Engineer: The surface in question is a largely helical, hydrophobic patch on a glutathione transferase from Diptera, covered by a 68-residue minibinder.

The target sequence is MIALLIIRCFRFSRVIMSYLVSVYGKDESLYPKDFRSRAIVDQRLHFDLGTLYQRVVDYYFPTIFFGAHLDQTKKAKLAEALGWFDAMLKPYQWSAANHFTIADISLCVTVSQIEAFQFDLLPYPRVRAWLQKCKDELEPHGYHDINVTGAETLAALFRSKLKQ

The starting binder is MTKEELKEAIKKDLRKFADAAKKNGDSIISVLLFLHQSQNILIAKMIEDTKDITLDEVLDIVDEAFDD

Predicted structure:
């Protein structure tokens, strides 16, 4: 029940981001209109929803909602997805382009949540460098008050369930 | 929390960021970050408060928050 409701809510946020930037945004670089560039941004959004964030859900949410012990198979699947993301960063200065896009917002929320869970990011040097760039870019836009606060709230809940 | 209370809370928060963007000439990045990060906050509050809000209802709320 709860997992199905969470999945429904998650599929809206990325679509709402693309709607907002398309209708009310003044900076076209956040969601480029060039079809080839947009396809790459869209692929990164789909990767986050269907693979990277889904594997965060698969690994951490059984503990959060049911007090389950952590599963090493699910941990390995998350590590695999982080390796894929690290490789995706190689050709660009940002996650989908040589400039900041909504793909970076989507993936930054996911990866900063992984960081807040204290998952070891040392094996992913491009991810670590990219995450720092996102923190710097988002600082004037409420990275700390919005994103750090939200990620720490969920991480604290996880830790409270982990020893039960 | 009822469905209508949740929709009103979402609208209030979006309106706050939309007004700041209009007044200060800021880009909408803060709104995008807030909207996307909210999913984790809703999860932490046990999601039972999300009700069956549809995409159309969310887009209406977004439009109301940005329009006069």

Analyst: The binder's second helix makes most of the contact. Every structure and binding effect here is computed rather than measured.

Engineer: Binder L32, on that helix, packs against target M17, L20 and I105; binder Q37 hydrogen-bonds to target N147. Does L32->F with Q37->R retain, exceed or fall short of the starting design's predicted binding?

Analyst: It is predicted to fall short, with no reliable placement. Either larger side chain could crowd the interface.

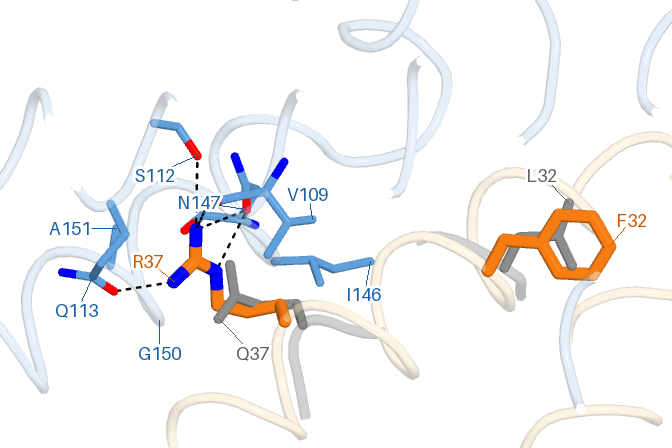
Q37->R and L32->F near target V109, Q113 and N147, with old side chains gray, new ones orange and target residues blue. Each close-up shows one of several predicted models, with close polar atoms joined by dashes; the discussion ignores those that don't recur across predictions.

Engineer: Take L32->I, plus L55->E and F66->Y on the third helix, where L55 touches target F12 and F66 touches target L20 and Y24. Is the modelled binding weaker or stronger?

Analyst: Stronger, in the prediction, making this the running best. I32 keeps target M17, E55 grazes target R8, and Y66 has no steady partner. The binder shifts, bringing its F17 and A20 onto the target, which may explain the gain. No single swap can be credited.

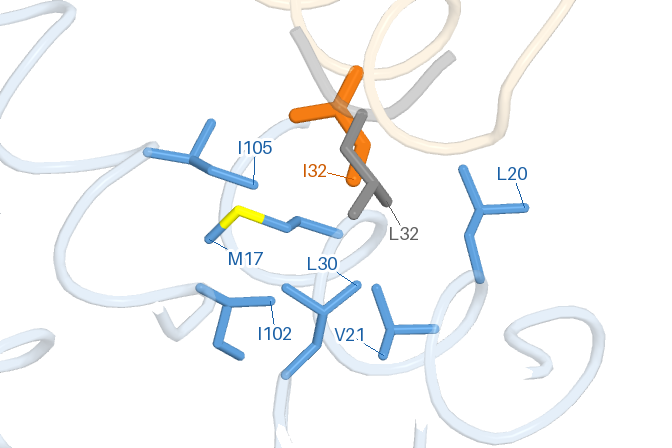
L32->I near target M17, L20 and I105.

Engineer: Would A20->M, Q37->E and I53->N compromise the hold? A20 touches target I146, Q37 bonds to target N147 and A151, and loop residue I53 has no steady contact.

Analyst: Yes, severely, the prediction suggests, and no dependable pose emerges. Glutamate cannot donate hydrogen bonds as glutamine does, which is one possible cause.

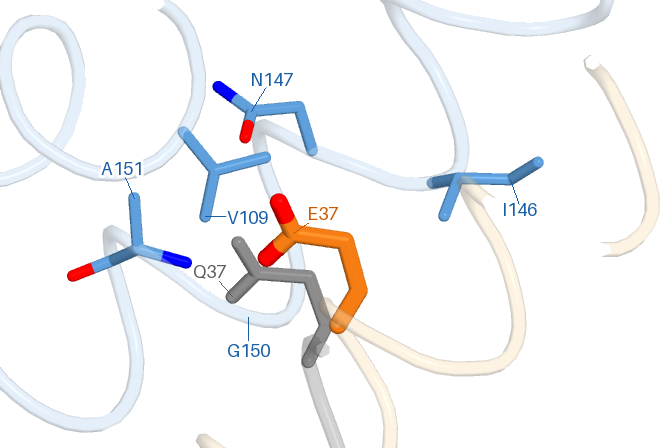
Q37->E near target I146, N147 and A151.

Engineer: I32 rests on target M17, I43 on target F61, F65 and L154, and L42 on nothing steadily. True or false: I32->V, L42->K and I43->A together boost predicted affinity.

Analyst: False; predicted affinity drops sharply, and the placement is uncertain. Shrinking both isoleucines may sacrifice hydrophobic packing, though the lysine could also matter.

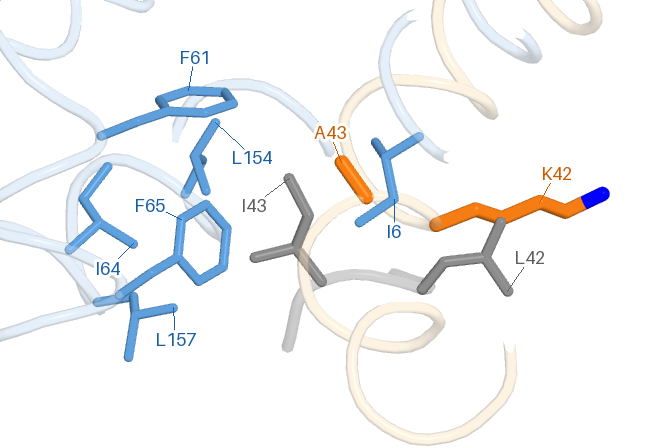
I43->A and L42->K near target F61, F65 and L154.

Engineer: How do N24->Q and I28->V change computed affinity? First-helix N24 lies against target P140 and H141, and I28 against target L20.

Analyst: They probably lower it. Q24 meets target H141 and G142, while V28 reaches target L20, V21 and Y24. These contacts don't explain the loss.

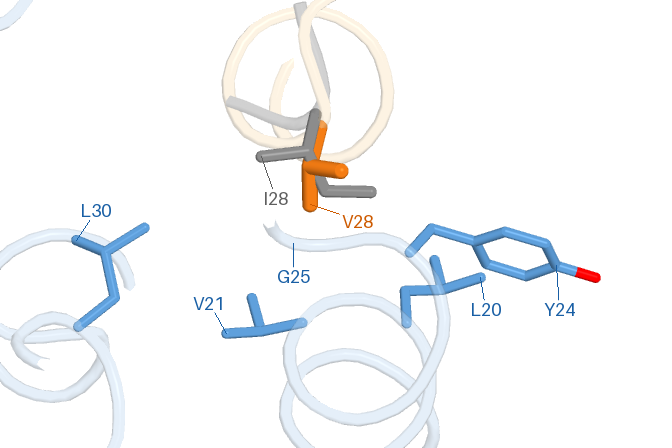
I28->V near target L20, V21 and Y24.

Engineer: Any benefit from F17->R, A20->N and L42->I? F17 covers target I146, T149 and G150, A20 touches target I146, and L42 lacks a steady partner.

Analyst: None. They are a large predicted liability, leaving no credible pose. Polar groups may be poor company for target I146.

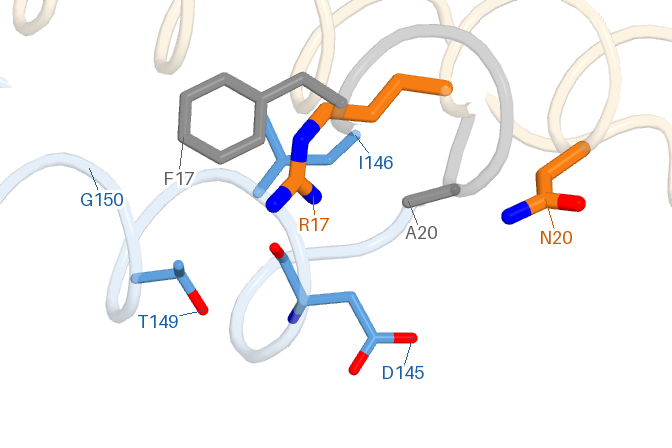
F17->R and A20->N, laid onto the earlier design's pose, near target I146, T149 and G150.

Engineer: I29 packs against target I105 and H141, and S30 bonds to that histidine's backbone. Does I29->L with S30->N match, exceed or fall short of the running best?

Analyst: It falls far short in the model, with no settled placement. Changing the shape of either residue may spoil the fit against the target's H141 loop.

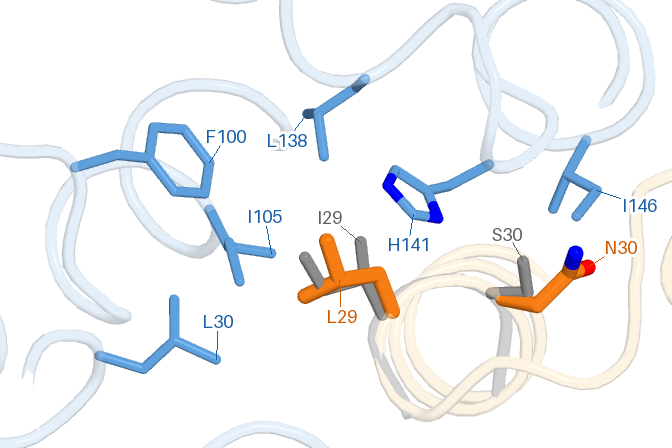
I29->L and S30->N near target I105 and H141.

Engineer: A44 only brushes target T153 and L157. With A44->Y, is the predicted binding weaker or stronger?

Analyst: It is predicted to be much weaker, and the pose becomes unreliable. There is probably no room for a ring against that target helix.

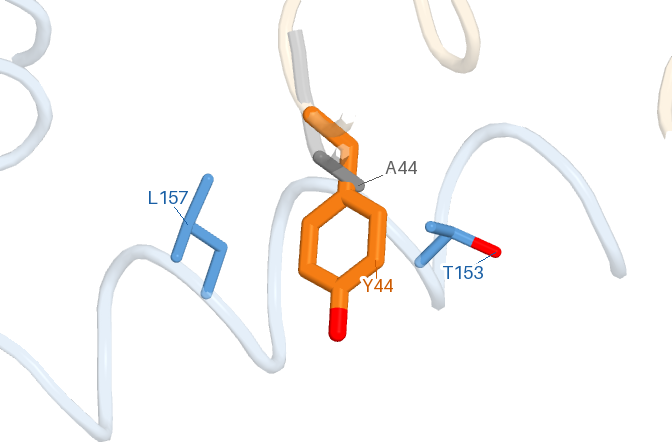
A44->Y near target T153 and L157.

Engineer: Would N24->M, I32->D and I43->V compromise the hold? N24 meets the target's H141 loop, I32 its M17, and I43 its F61, F65 and L154.

Analyst: Yes, badly, according to the prediction, which finds no convincing pose. Burying aspartate beside target M17 could be costly, but the three effects are inseparable.

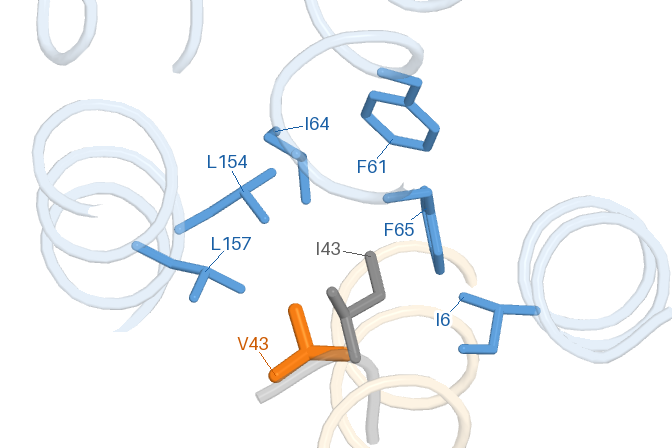
I43->V, laid onto the earlier design's pose, near target F61, F65 and L154.

Engineer: H36, midway along the second helix, hydrogen-bonds to target S13 and touches target R14 and V109. True or false: H36->E boosts predicted affinity.

Analyst: True; predicted affinity rises greatly, and this becomes the running best. E36 forms a salt bridge with target R14 and packs against target M17 and V109. Pairing with arginine's positive charge probably drives the gain. Binder E48 also picks up a salt bridge to target K161.

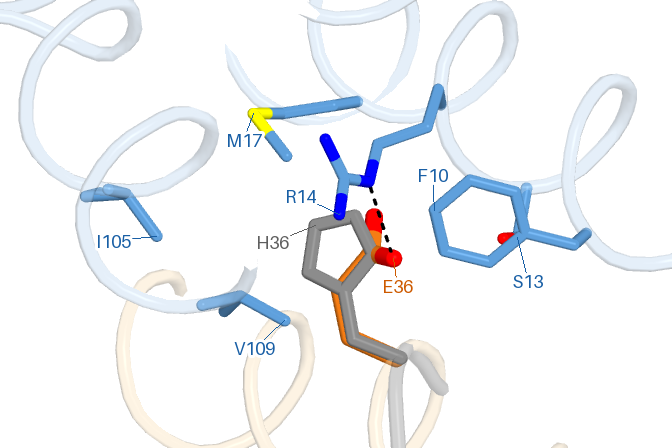
H36->E near target S13, R14, M17 and V109.

Engineer: How do I28->E, E36->D and Q37->R change modelled affinity? I28 touches target L20 and V21, E36 pairs with target R14, and Q37 bonds to target N147 and A151.

Analyst: They probably lower it steeply, and no trustworthy pose remains. Aspartate may be too short for the salt bridge, and the other swaps put charges against largely uncharged surfaces.

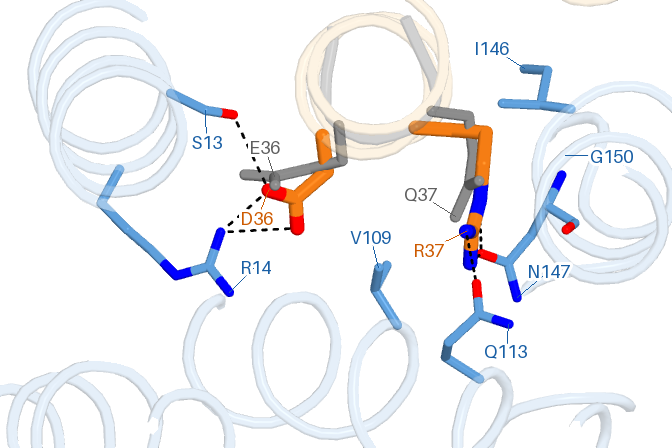
Q37->R and E36->D near target R14, V109 and N147.

Engineer: Any benefit from N24->L alone, where asparagine touches target P140 and H141?

Analyst: None. It's a major liability in the model, with no clear placement. Leucine's hydrophobic bulk may fit poorly against that loop.

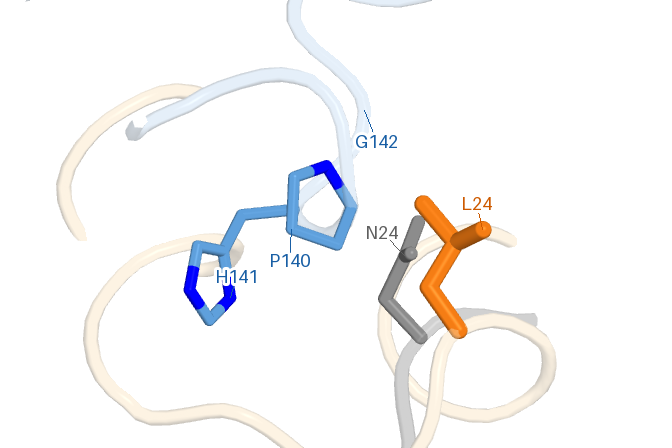
N24->L near target P140, H141 and G142.

Engineer: N24 lies on that same loop, and I28 on target L20 and V21. Does N24->A with I28->V retain, exceed or fall short of the running best's computed binding?

Analyst: It is predicted to exceed it and becomes the running best. A24 touches target H141, and V28 adds target G25 to its contacts. Valine earlier lost ground alongside Q24, so a small residue at 24 may be what helps, though that design also lacked E36.

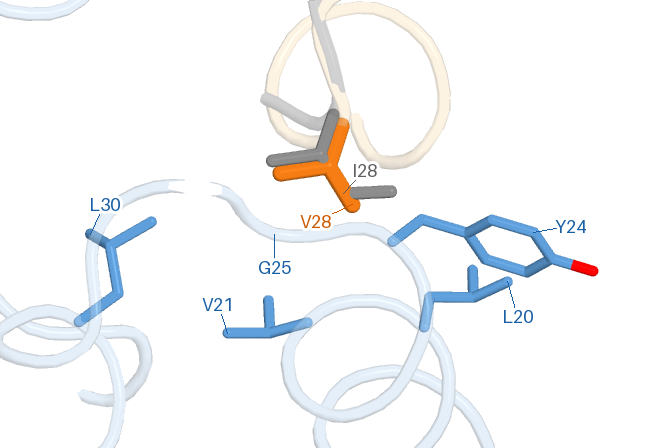
I28->V near target L20, V21 and G25.

Engineer: L42 just grazes target I6. Is L42->H expected to make binding weaker or stronger?

Analyst: Far weaker, in the prediction, with no dependable pose. So little contact cannot explain that; perhaps leucine supports the binder's own fold.

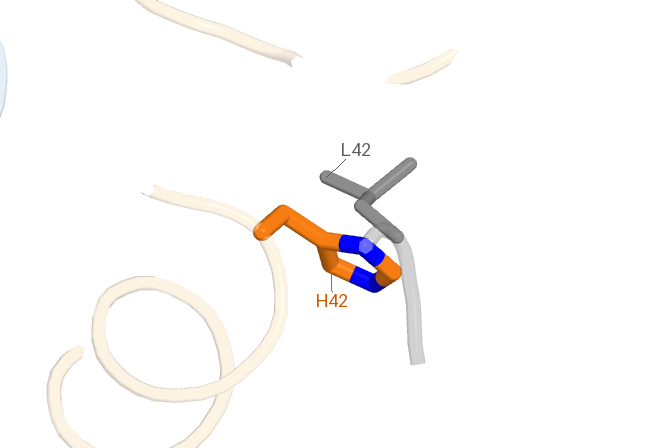
L42->H, with no target residue close enough to draw.

Engineer: Would S27->D, I29->E and Q39->H compromise the hold? Loop residue S27 bonds to target H141, I29 packs against target L30, I105 and H141, and Q39 bonds to target F10 and S13.

Analyst: Yes, the modelled hold weakens drastically and the placement is unresolved. A buried charge at 29 or lost hydrogen bonds could be responsible.

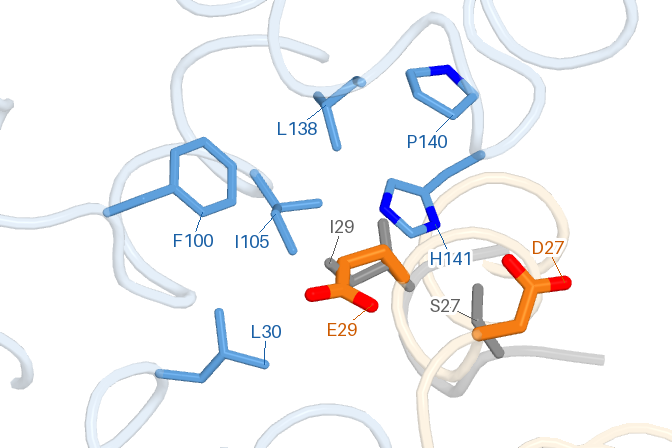
I29->E and S27->D near target L30, I105 and H141.

Engineer: Loop residue T50 touches target I2. True or false: T50->D boosts predicted affinity.

Analyst: False; predicted affinity goes down. D50 has no steady contact, binder I47 leaves target L157, and binder E48 loses its salt bridge. Threonine's methyl group probably suits target I2 better than a charge does.

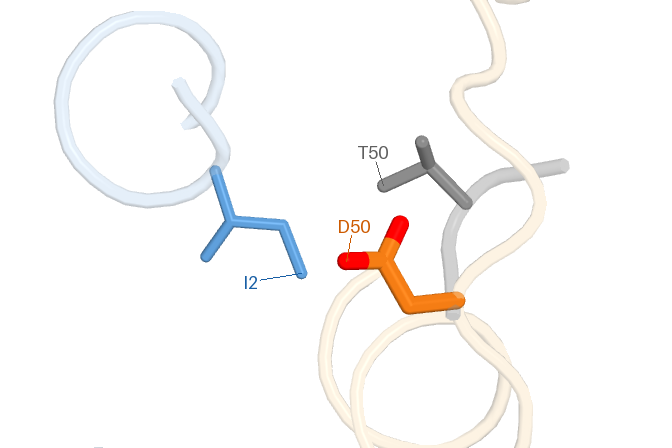
T50->D near target I2.

Engineer: How do A20->F and L42->F change computed affinity? A20 sits on target I146, and L42 skims target I6.

Analyst: They probably cut it heavily, leaving the pose in doubt. A ring at 20 may clash, but every design replacing L42 has fared poorly too.

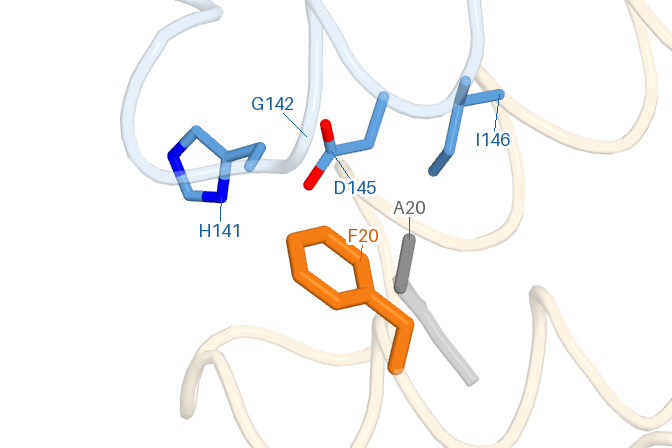
A20->F near target H141, D145 and I146.

Engineer: Any benefit from F17->L, where the ring covers target I146, T149 and G150?

Analyst: No predicted benefit or harm, so F17 stays. Leucine keeps target I146 and T149 but loses G150, while binder A20 gains target D145. A sizeable hydrophobic group seems sufficient.

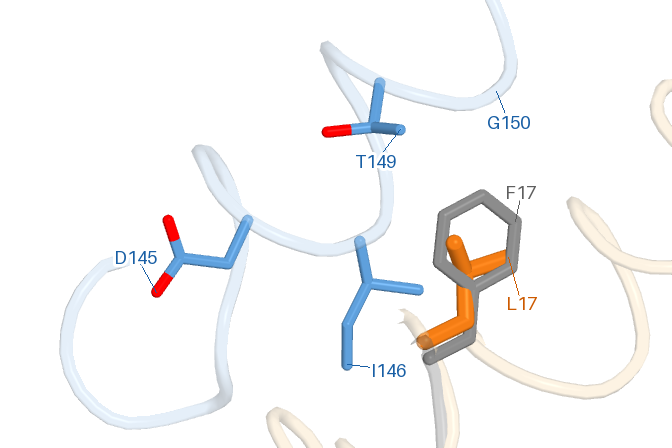
F17->L near target I146, T149 and G150.

Engineer: Which design comes out best overall?

Analyst: The one carrying N24->A, I28->V, L32->I, H36->E, L55->E and F66->Y. It is predicted to bind far better than the start, with a confidently modelled interface.

Its sequence is MTKEELKEAIKKDLRKFADAAKKAGDSVISVILFLEQSQNILIAKMIEDTKDITEDEVLDIVDEAYDD

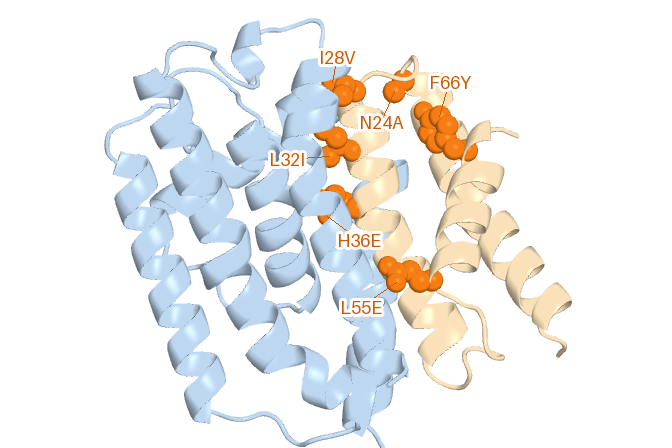
The whole final complex, with the target pale blue, the binder pale orange and side chains that differ from the start as orange spheres.

Engineer: What does this target want from a binder?

Analyst: The predictions favor a helix combining hydrophobic packing with well-placed polar groups. Binder V28, I29 and I32 cover the patch around target L20, I105 and M17, binder L33 covers target I146, and binder I43 and I47 meet target F65. Glutamate at 36, facing target R14, is the clearest single gain. Binder Q37, Q39 and N40 supply hydrogen bonds, and E48 pairs with target K161.

Around that helix, they favor phenylalanine or leucine at binder position 17, alanine at 20 and 24, and threonine at 50. Avoid leucine at 24, a bulky ring at 44 and aspartate at 50, and keep L42 despite its slight contact. Charges at 28, 29, 32 and 37 also look unfavorable, though they appear only alongside other swaps.